# Side-chain requirements for a minibinder against a four-helix bundle

## The target and its binding site

The target is a four-helix bundle protein from the Patescibacteria group; the sequence used here may represent a single domain. Its binding site is largely helical, combining aliphatic and aromatic side chains with polar and charged ones, and takes in the start of the chain and a short loop.

Target sequence: MNVIHTIKQVYSALYQTGNKLTKRDKLGIHAQIENIALEIMSDIINASISNKILKQTYLEHSRTSLEILKHLVRTEYELKIIDQKTYIRIEGLLIETSKQINGWLKYITQNPTK

The starting design is a minibinder of 63 residues arranged in three helices.

Starting sequence: MSVRELIKKFVDNLYKVILIHFAALDPESQREVYEDREPFINSQEDPDEEDLELASQMKALLK

The two are predicted to dock like this:
Amino acid sequence: MNVIHTIKQVYSALYQTGNKLTKRDKLGIHAQIENIALEIMSDIINASISNKILKQTYLEHSRTSLEILKHLVRTEYELKIIDQKTYIRIEGLLIETSKQINGWLKYITQNPTK
Amino acid sequence: MSVRELIKKFVDNLYKVILIHFAALDPESQREVYEDREPFINSQEDPDEEDLELASQMKALLK
């Protein structure tokens, strides 16, 4: 499975979750979570159409944003804003996204830009 | 339709969004991007149908 497909699944799960939340949480922490997911998606779009140097920069930025996203989703679970089933599903997708970003970065660094 | 709903529609069409941006690149950039991406996708054991279709669409745009 490719990171483009997986990040679509992440956003879809977050979007559906947001629709179920109270207004306070939907417009608060969950809005920030959705925005960070969109930032990662923007990085993936840019990486997909950029040269290797820029591609590496976008992917490294997405990796940092993804760690922040993992922590915020965990915080939603710890605050009981989302249930365990929702958290496990989203966390699994985020872990898979991380693997795919790291795999893409390893591929790029094995073929360094000249 | 709300801004959030519009964003969801863009996300649902992410592969098409990528192709639109690719189509706007100059020919040298298109070839560089395609030549970087195509071997990476082919190195995957079980690539998604949408990834294969995107690669085919990119190849068709090369000059």

All structures and binding outcomes described here are computed, and none has been measured. Each variant is built from, and compared with, the best design so far, termed the baseline.

## The second helix and its flanking loops

The first variant is Pro39Gly/Ser56Lys. Binder Pro39, in the second helix, grazes target Tyr107, while binder Ser56, in the third, has no lasting contact with the target. Pro39Gly/Ser56Lys is expected to improve binding, and both substitutions enter the baseline. Neither new residue gains a contact. Elsewhere, binder Tyr15 and Arg37 form hydrogen bonds to target Asn2 and Ser48 respectively, binder Ser43 meets target Tyr107, and binder Glu50 loses its salt bridge to target Lys8. Removing a helical proline may let the second helix settle differently, although the two substitutions cannot be separated.

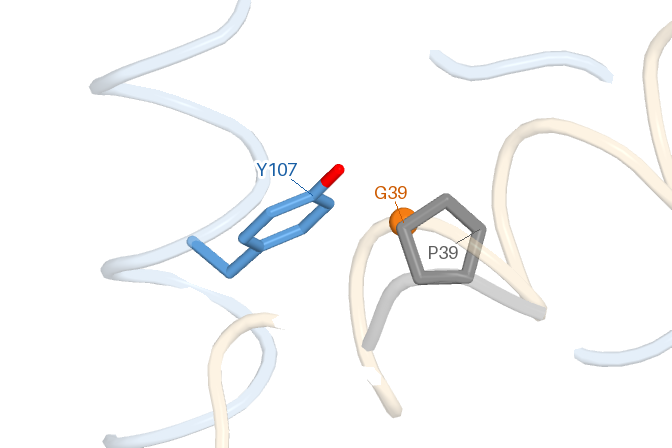
Pro39Gly beside target Tyr107, with the old side chain in gray, the new residue in orange and the target in blue. In every panel, a dashed line is a polar contact in that particular model; the description keeps to bonds found in a majority of the models.

In Leu25Met/Asp48Ala, both substitutions fall in binder loops. Leu25 brushes target Ile49, and Asp48 lies against target Met1 and Asn2, hydrogen bonding to the latter. The likely reading is a large loss in predicted affinity. Met25 remains marginal, and Ala48 keeps only a packing contact with target Asn2, which now bonds to binder Asp51. Losing the aspartate's fit against the start of the target chain is a plausible cause, but Met25 may contribute.

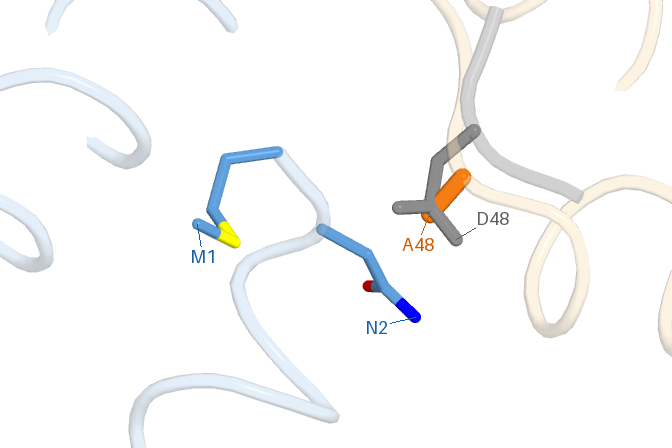
Asp48Ala with target Met1 and Asn2.

## The first helix and neighbouring contacts

Arg4His/Asp48Asn pairs an amide at the same loop position with a change in the first helix. Binder Arg4 rests against target Tyr15, hydrogen bonds to its backbone and to target Asn19, and forms a salt bridge with target Glu34, despite the nearby positive charge of target Lys26. Under Arg4His/Asp48Asn, predicted binding is far worse. Asn48 preserves the hydrogen bond to target Asn2, but His4 only skims target Tyr15, and binder Lys8 leaves target Tyr11 and Ser12. Histidine is probably too short, and too seldom charged, to replace arginine.

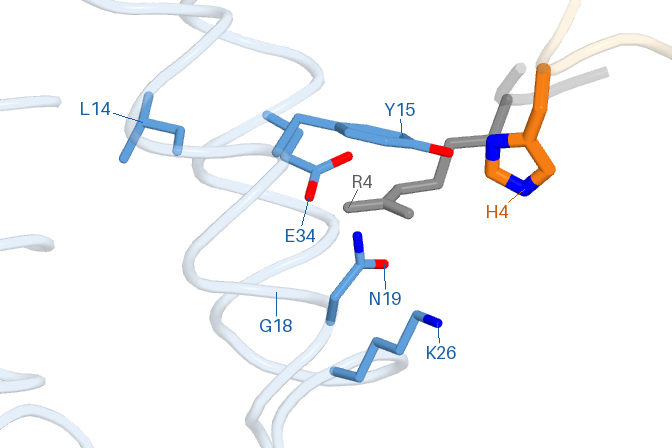
Arg4His among target Tyr15, Asn19, Lys26 and Glu34.

Ile18Val/Glu50Tyr alters the first and third helices. Binder Ile18 sits against target Ile4, Ile45 and Ser48, and binder Glu50 hydrogen bonds to target His5. The model suggests that the pair leaves affinity lower than before. Val18 no longer reaches target Ile4, while Tyr50 lies against target Asn2 and His5 without the hydrogen bond. Either the looser hydrophobic packing or the lost polar contact could be responsible.

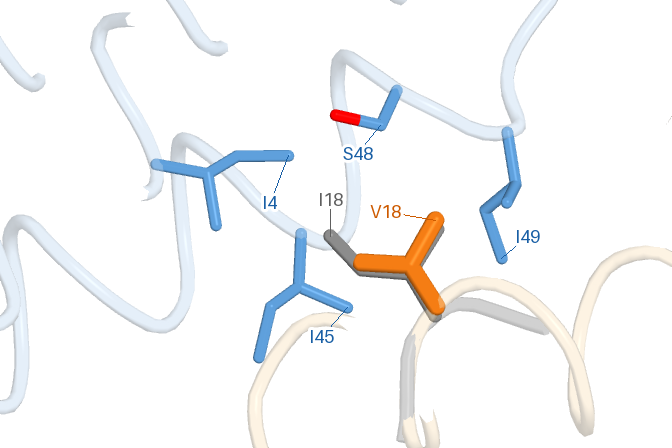
Ile18Val with target Ile4, Ile45, Ser48 and Ile49.

Ile18Lys/Ser43Val replaces the same isoleucine, along with the second-helix serine that touches target Tyr107. This variant is predicted to leave the binder far less able to bind. No reliable bound arrangement emerges, so its contacts are unknown. A charge among the target's isoleucines would probably be costly to bury, though the valine cannot be excluded as a cause.

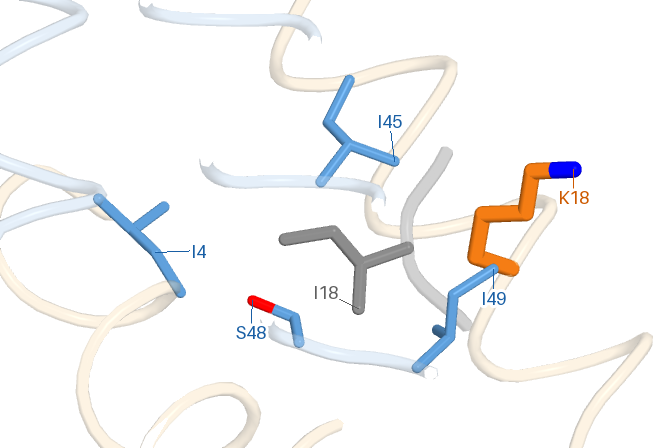
Ile18Lys laid onto the baseline pose, near target Ile4, Ile45, Ser48 and Ile49.

Arg4Lys changes only the binder arginine that links target Tyr15, Asn19 and Glu34. The substitution is expected to weaken binding. Lys4 finds no stable partner, and binder Lys8 loses its contacts with target Tyr11, Ser12 and Tyr15. Positive charge alone therefore seems insufficient. As the histidine variant also suggests, the site appears to need the reach and multiple hydrogen-bond donors of arginine.

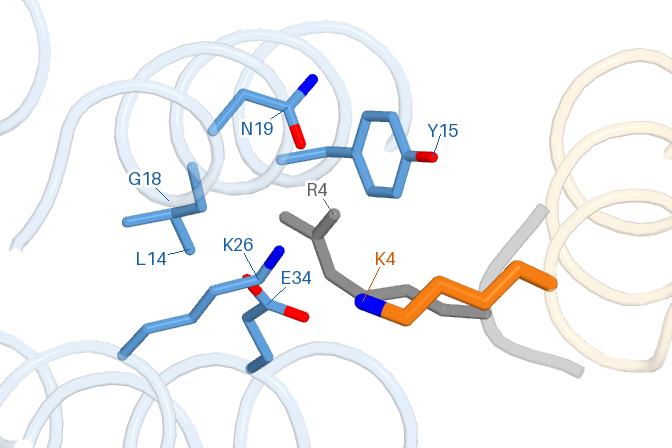
Arg4Lys among target Tyr15, Asn19, Lys26 and Glu34.

## The contact faces of the helices

Asp36Gly/Gly39Ala lies within the binder's second helix, where Asp36 forms a salt bridge with target Lys52 and Gly39 lightly touches target Tyr107. The computed result points to a large loss in affinity. The binder cannot be placed on the target with confidence. Glycine at position 36 removes the carboxylate and may loosen the helix, while alanine at 39 might crowd the tyrosine; their shares are unresolved.

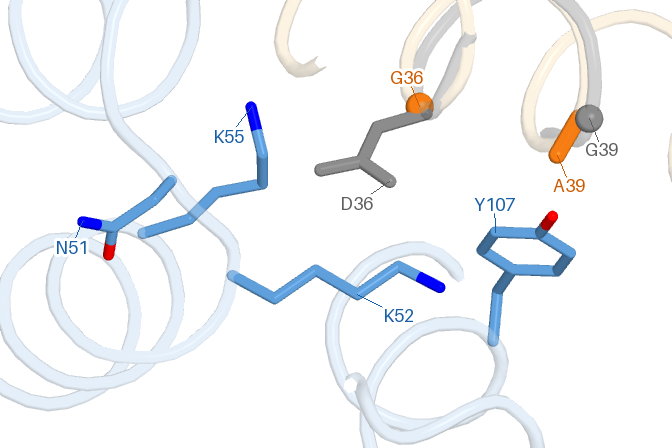
Asp36Gly/Gly39Ala laid onto the baseline pose, with target Asn51, Lys52, Lys55 and Tyr107.

Val11Gly concerns a first-helix residue that contacts target Lys8, Tyr11 and Met41. Under Val11Gly, modelled binding is worse. Gly11 makes no sustained contact. Binder Val3 and Ile7 now reach target Ile45, and binder Arg4 loses its hold on target Tyr15 and Asn19. This pattern suggests that the helix shifts along the site, and that valine helps to fix its register.

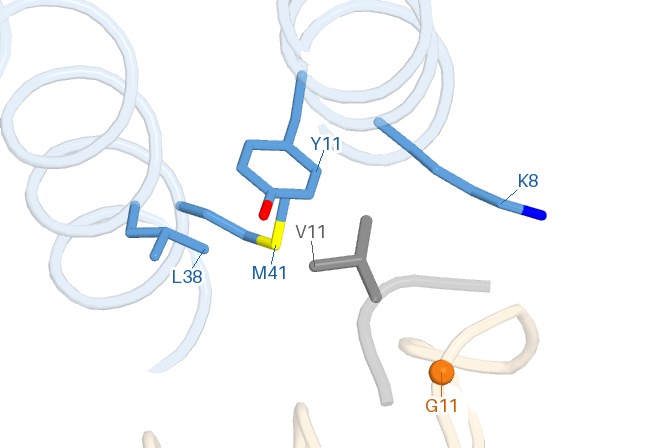
Val11Gly with target Lys8, Tyr11, Leu38 and Met41.

Lys8Glu/Leu25Val changes binder Lys8, which lies across target Tyr11, Ser12 and Tyr15, and the loop leucine at the edge of target Ile49. The model suggests that affinity ends up much lower than before. It yields no trustworthy complex. Lysine's long methylene chain can lie against aromatic rings, a role that the shorter, anionic glutamate probably fills poorly.

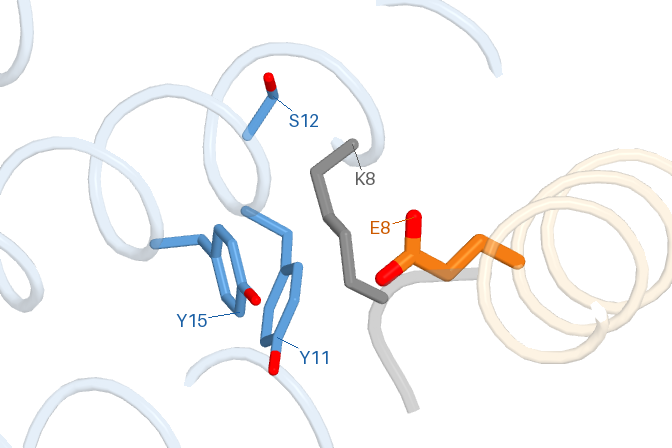
Lys8Glu laid onto the baseline pose, beside target Tyr11, Ser12 and Tyr15.

Arg37Lys/Glu50Gln replaces the binder residues that hydrogen bond to target Ser48 and His5, respectively. This variant is predicted to leave the binder much less able to engage the target. Its placement is too uncertain to assign contacts. Both hydrogen bonds may be disturbed, but the baseline contacts do not readily explain so large an effect from such modest substitutions.

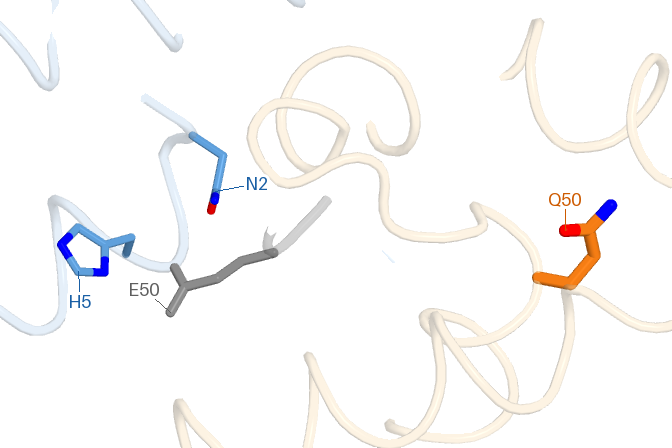
Glu50Gln laid onto the baseline pose, with target Asn2 and His5.

Lys8Glu/Phe22Tyr again replaces the binder lysine beside target Tyr11, Ser12 and Tyr15, now with binder Phe22, a first-helix residue that grazes target Ile49. The pair is expected to weaken binding sharply. Once more, no dependable pose is found. The shared glutamate is the likelier cause, as its partner substitutions have both been peripheral.

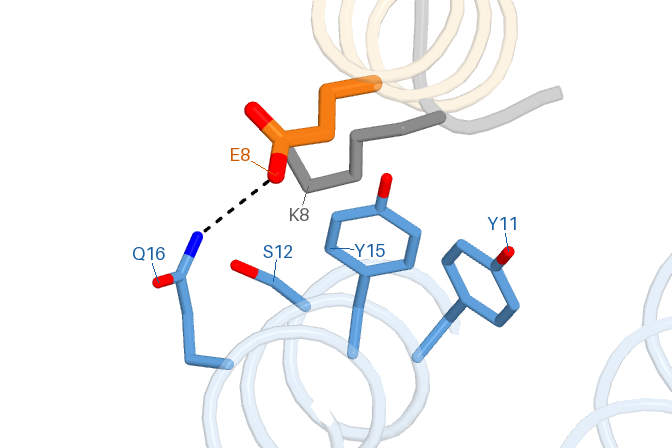
Lys8Glu with target Tyr11, Ser12, Tyr15 and Gln16.

Ile7Leu/Lys8Glu combines that charge reversal with a change to binder Ile7, which nestles against target Tyr11 and Leu38. The prediction reads as another large loss in affinity. Leu7 exchanges target Leu38 for Tyr15, Glu8 retains only a faint contact with target Ser12, and binder Arg4 disengages from target Tyr15 and Asn19. Although Lys8Glu is never tested alone, its three variants agree, suggesting that glutamate disrupts this end of the interface.

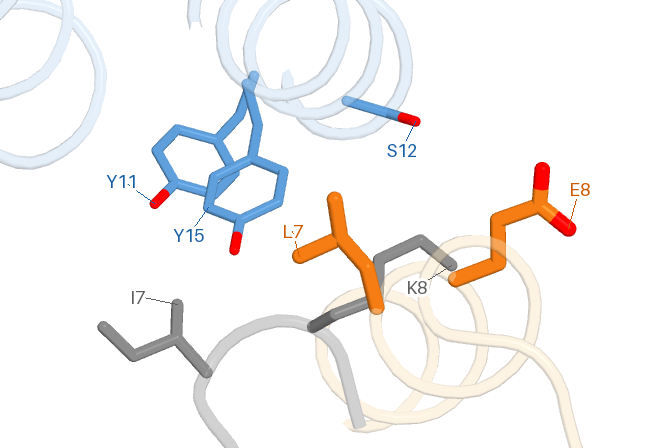
Ile7Leu/Lys8Glu with target Tyr11, Ser12 and Tyr15, the baseline binder laid onto the new pose.

## The second helix near the target's chain ends

Ser43Gly removes the small binder side chain that lies against target Tyr107. Under Ser43Gly, binding is predicted to be worse. Gly43 has no persistent contact, and no other interaction changes. The cost probably reflects the lost packing, glycine's low helix propensity, or both.

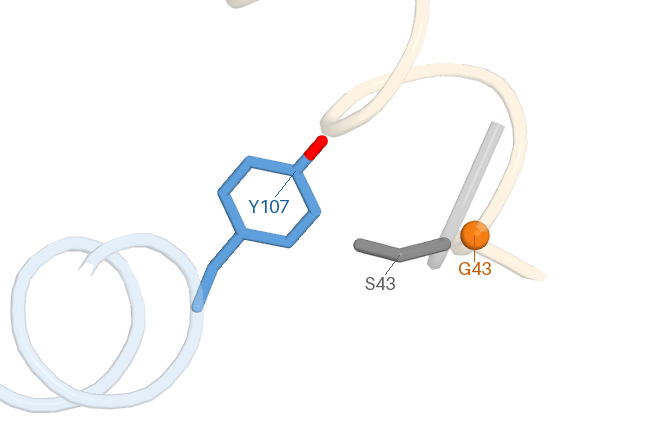
Ser43Gly beside target Tyr107.

Arg37Asp reverses the charge of the second-helix residue that hydrogen bonds to target Ser48. The model suggests that Arg37Asp leaves affinity far higher than before, and it joins the baseline. Asp37 forms a salt bridge with target Lys55 and touches target Met1. Binder Ile41 and Asp51 also engage Met1, and the backbone of binder Gly39 bonds to target Tyr107, while binder Tyr15 and Asp48 give up their hydrogen bonds to target Asn2. An acid probably suits the positive surroundings of target Lys55 better than a base does, a view compatible with the earlier variant containing Arg37Lys.

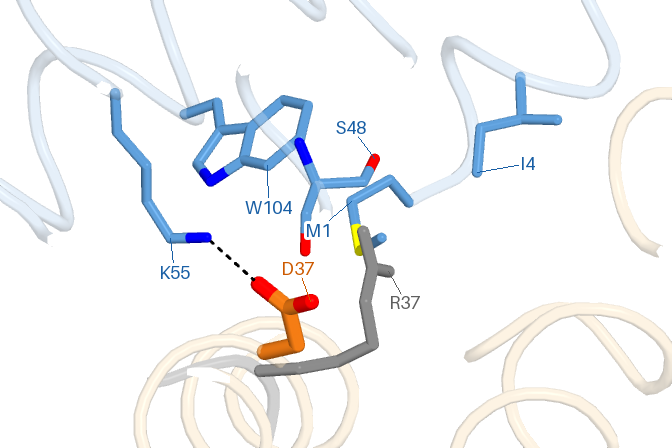
Arg37Asp with target Met1, Ile4, Ser48, Lys55 and Trp104.

## Aliphatic and aromatic surfaces of the site

Val11Ile/Asp51Glu enlarges two binder side chains by one carbon each. Val11 contacts target Lys8, Tyr11 and Met41, and Asp51, in the third helix, hydrogen bonds to the backbone of target Met1 and Asn2. The variant is computed to leave the binder far less able to bind. Ile11 keeps the same partners, but Glu51 touches Met1 and Asn2 without bonding to them, and binder Arg4 loses its hydrogen bonds to target Tyr15 and Asn19. Extra bulk at position 11 may displace the first helix, and glutamate may overshoot the target backbone; neither effect is isolated.

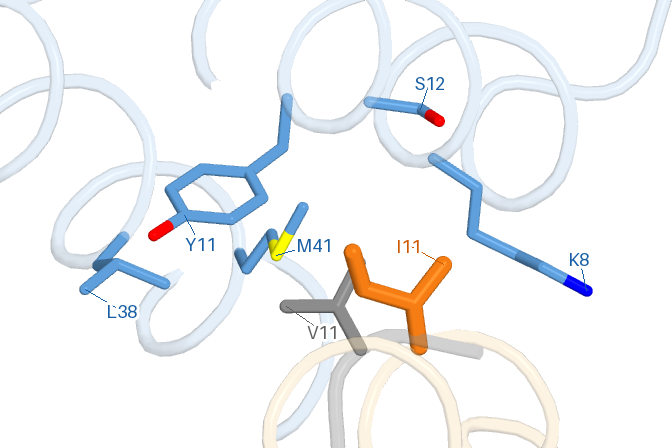
Val11Ile with target Lys8, Tyr11, Ser12, Leu38 and Met41.

His21Leu/Phe40Tyr spans the first and second helices. Binder His21 contacts target Ile49, while binder Phe40 lies among target Met1, Gly103, Trp104 and Tyr107, its backbone bonding to the last. The pair is expected to improve binding and is carried forward. Leu21 stays against Ile49, and Tyr40 retains the aromatic packing, with a hydrogen bond to the Trp104 backbone replacing the bond to Tyr107. A better hydrophobic match at position 21 and the added hydroxyl at 40 could each contribute.

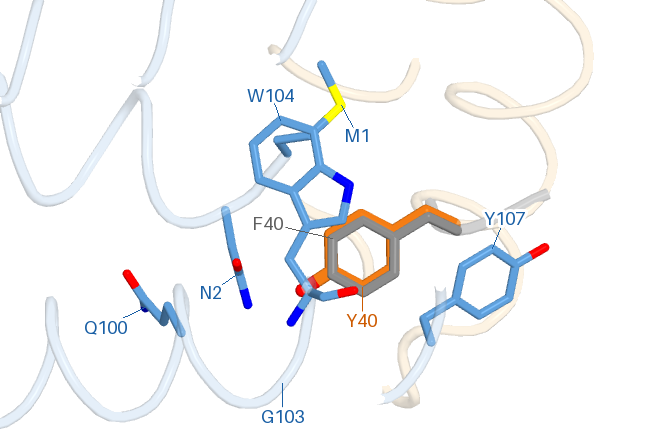
Phe40Tyr among target Met1, Gly103, Trp104 and Tyr107.

Glu5Met replaces a first-helix residue in glancing contact with target Tyr15. The probable result is a large loss in predicted affinity. No well-defined complex is obtained, and so slight an original contact does not explain the outcome. Binder Glu5 might help to position nearby basic residues on its own helix, but this is conjecture.

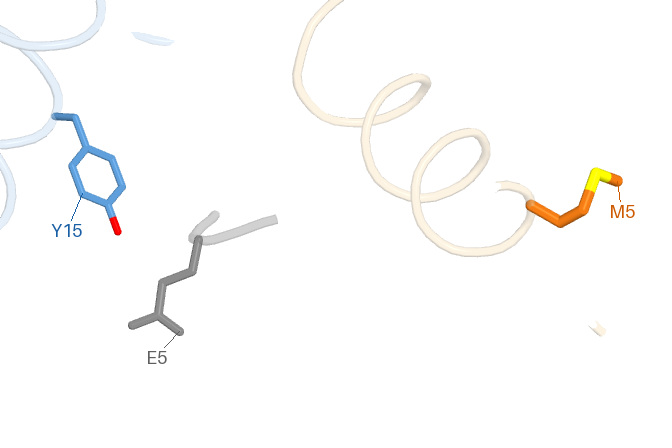
Glu5Met laid onto the baseline pose, beside target Tyr15.

## The interface as a whole

The best design is Pro39Gly/Ser56Lys/Arg37Asp/His21Leu/Phe40Tyr. It is predicted to bind far better than the starting design, and its interface is modelled with confidence.

Final sequence: MSVRELIKKFVDNLYKVILILFAALDPESQREVYEDDEGYINSQEDPDEEDLELAKQMKALLK

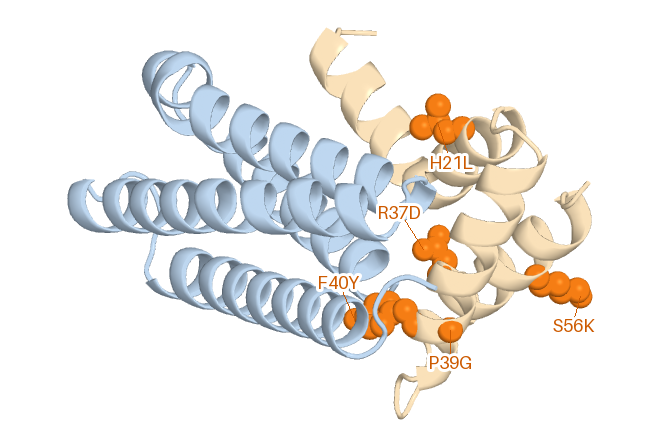
The final complex, with the target in pale blue, the binder in pale orange and side chains that differ from the start as orange spheres.

Along the binder's first helix, the predictions favor arginine at position 4, bridging target Tyr15, Asn19 and Glu34, and lysine at 8, lying across the target's tyrosines. They also favor keeping Glu5, for reasons the contacts leave open. Binder Ile7, Val11, Leu14, Ile18 and Leu21 form an aliphatic stripe over target Leu38, Met41, Ile4, Ile45 and Ile49. Size appears to matter here, with valine preferred at 11 and isoleucine at 18.

On the binder's second helix, the predictions favor acids at 36 and 37, opposite target Lys52 and Lys55, and Asp37 is the only gain traced to a single substitution. Binder Gly39, Tyr40 and Ser43 suit the surface around target Trp104 and Tyr107. On the third helix, binder Glu50 meets target His5 and Lys8, and binder Asp51 holds the backbone at the start of the target chain.

The predictions argue against shortening binder Arg4 and against glycine at 11 or 43. With less certainty, because the evidence comes from paired substitutions, they also disfavor an acid at 8, a charge at 18, added bulk at 11 or 51, and removal of the carboxylates at 36 and 50.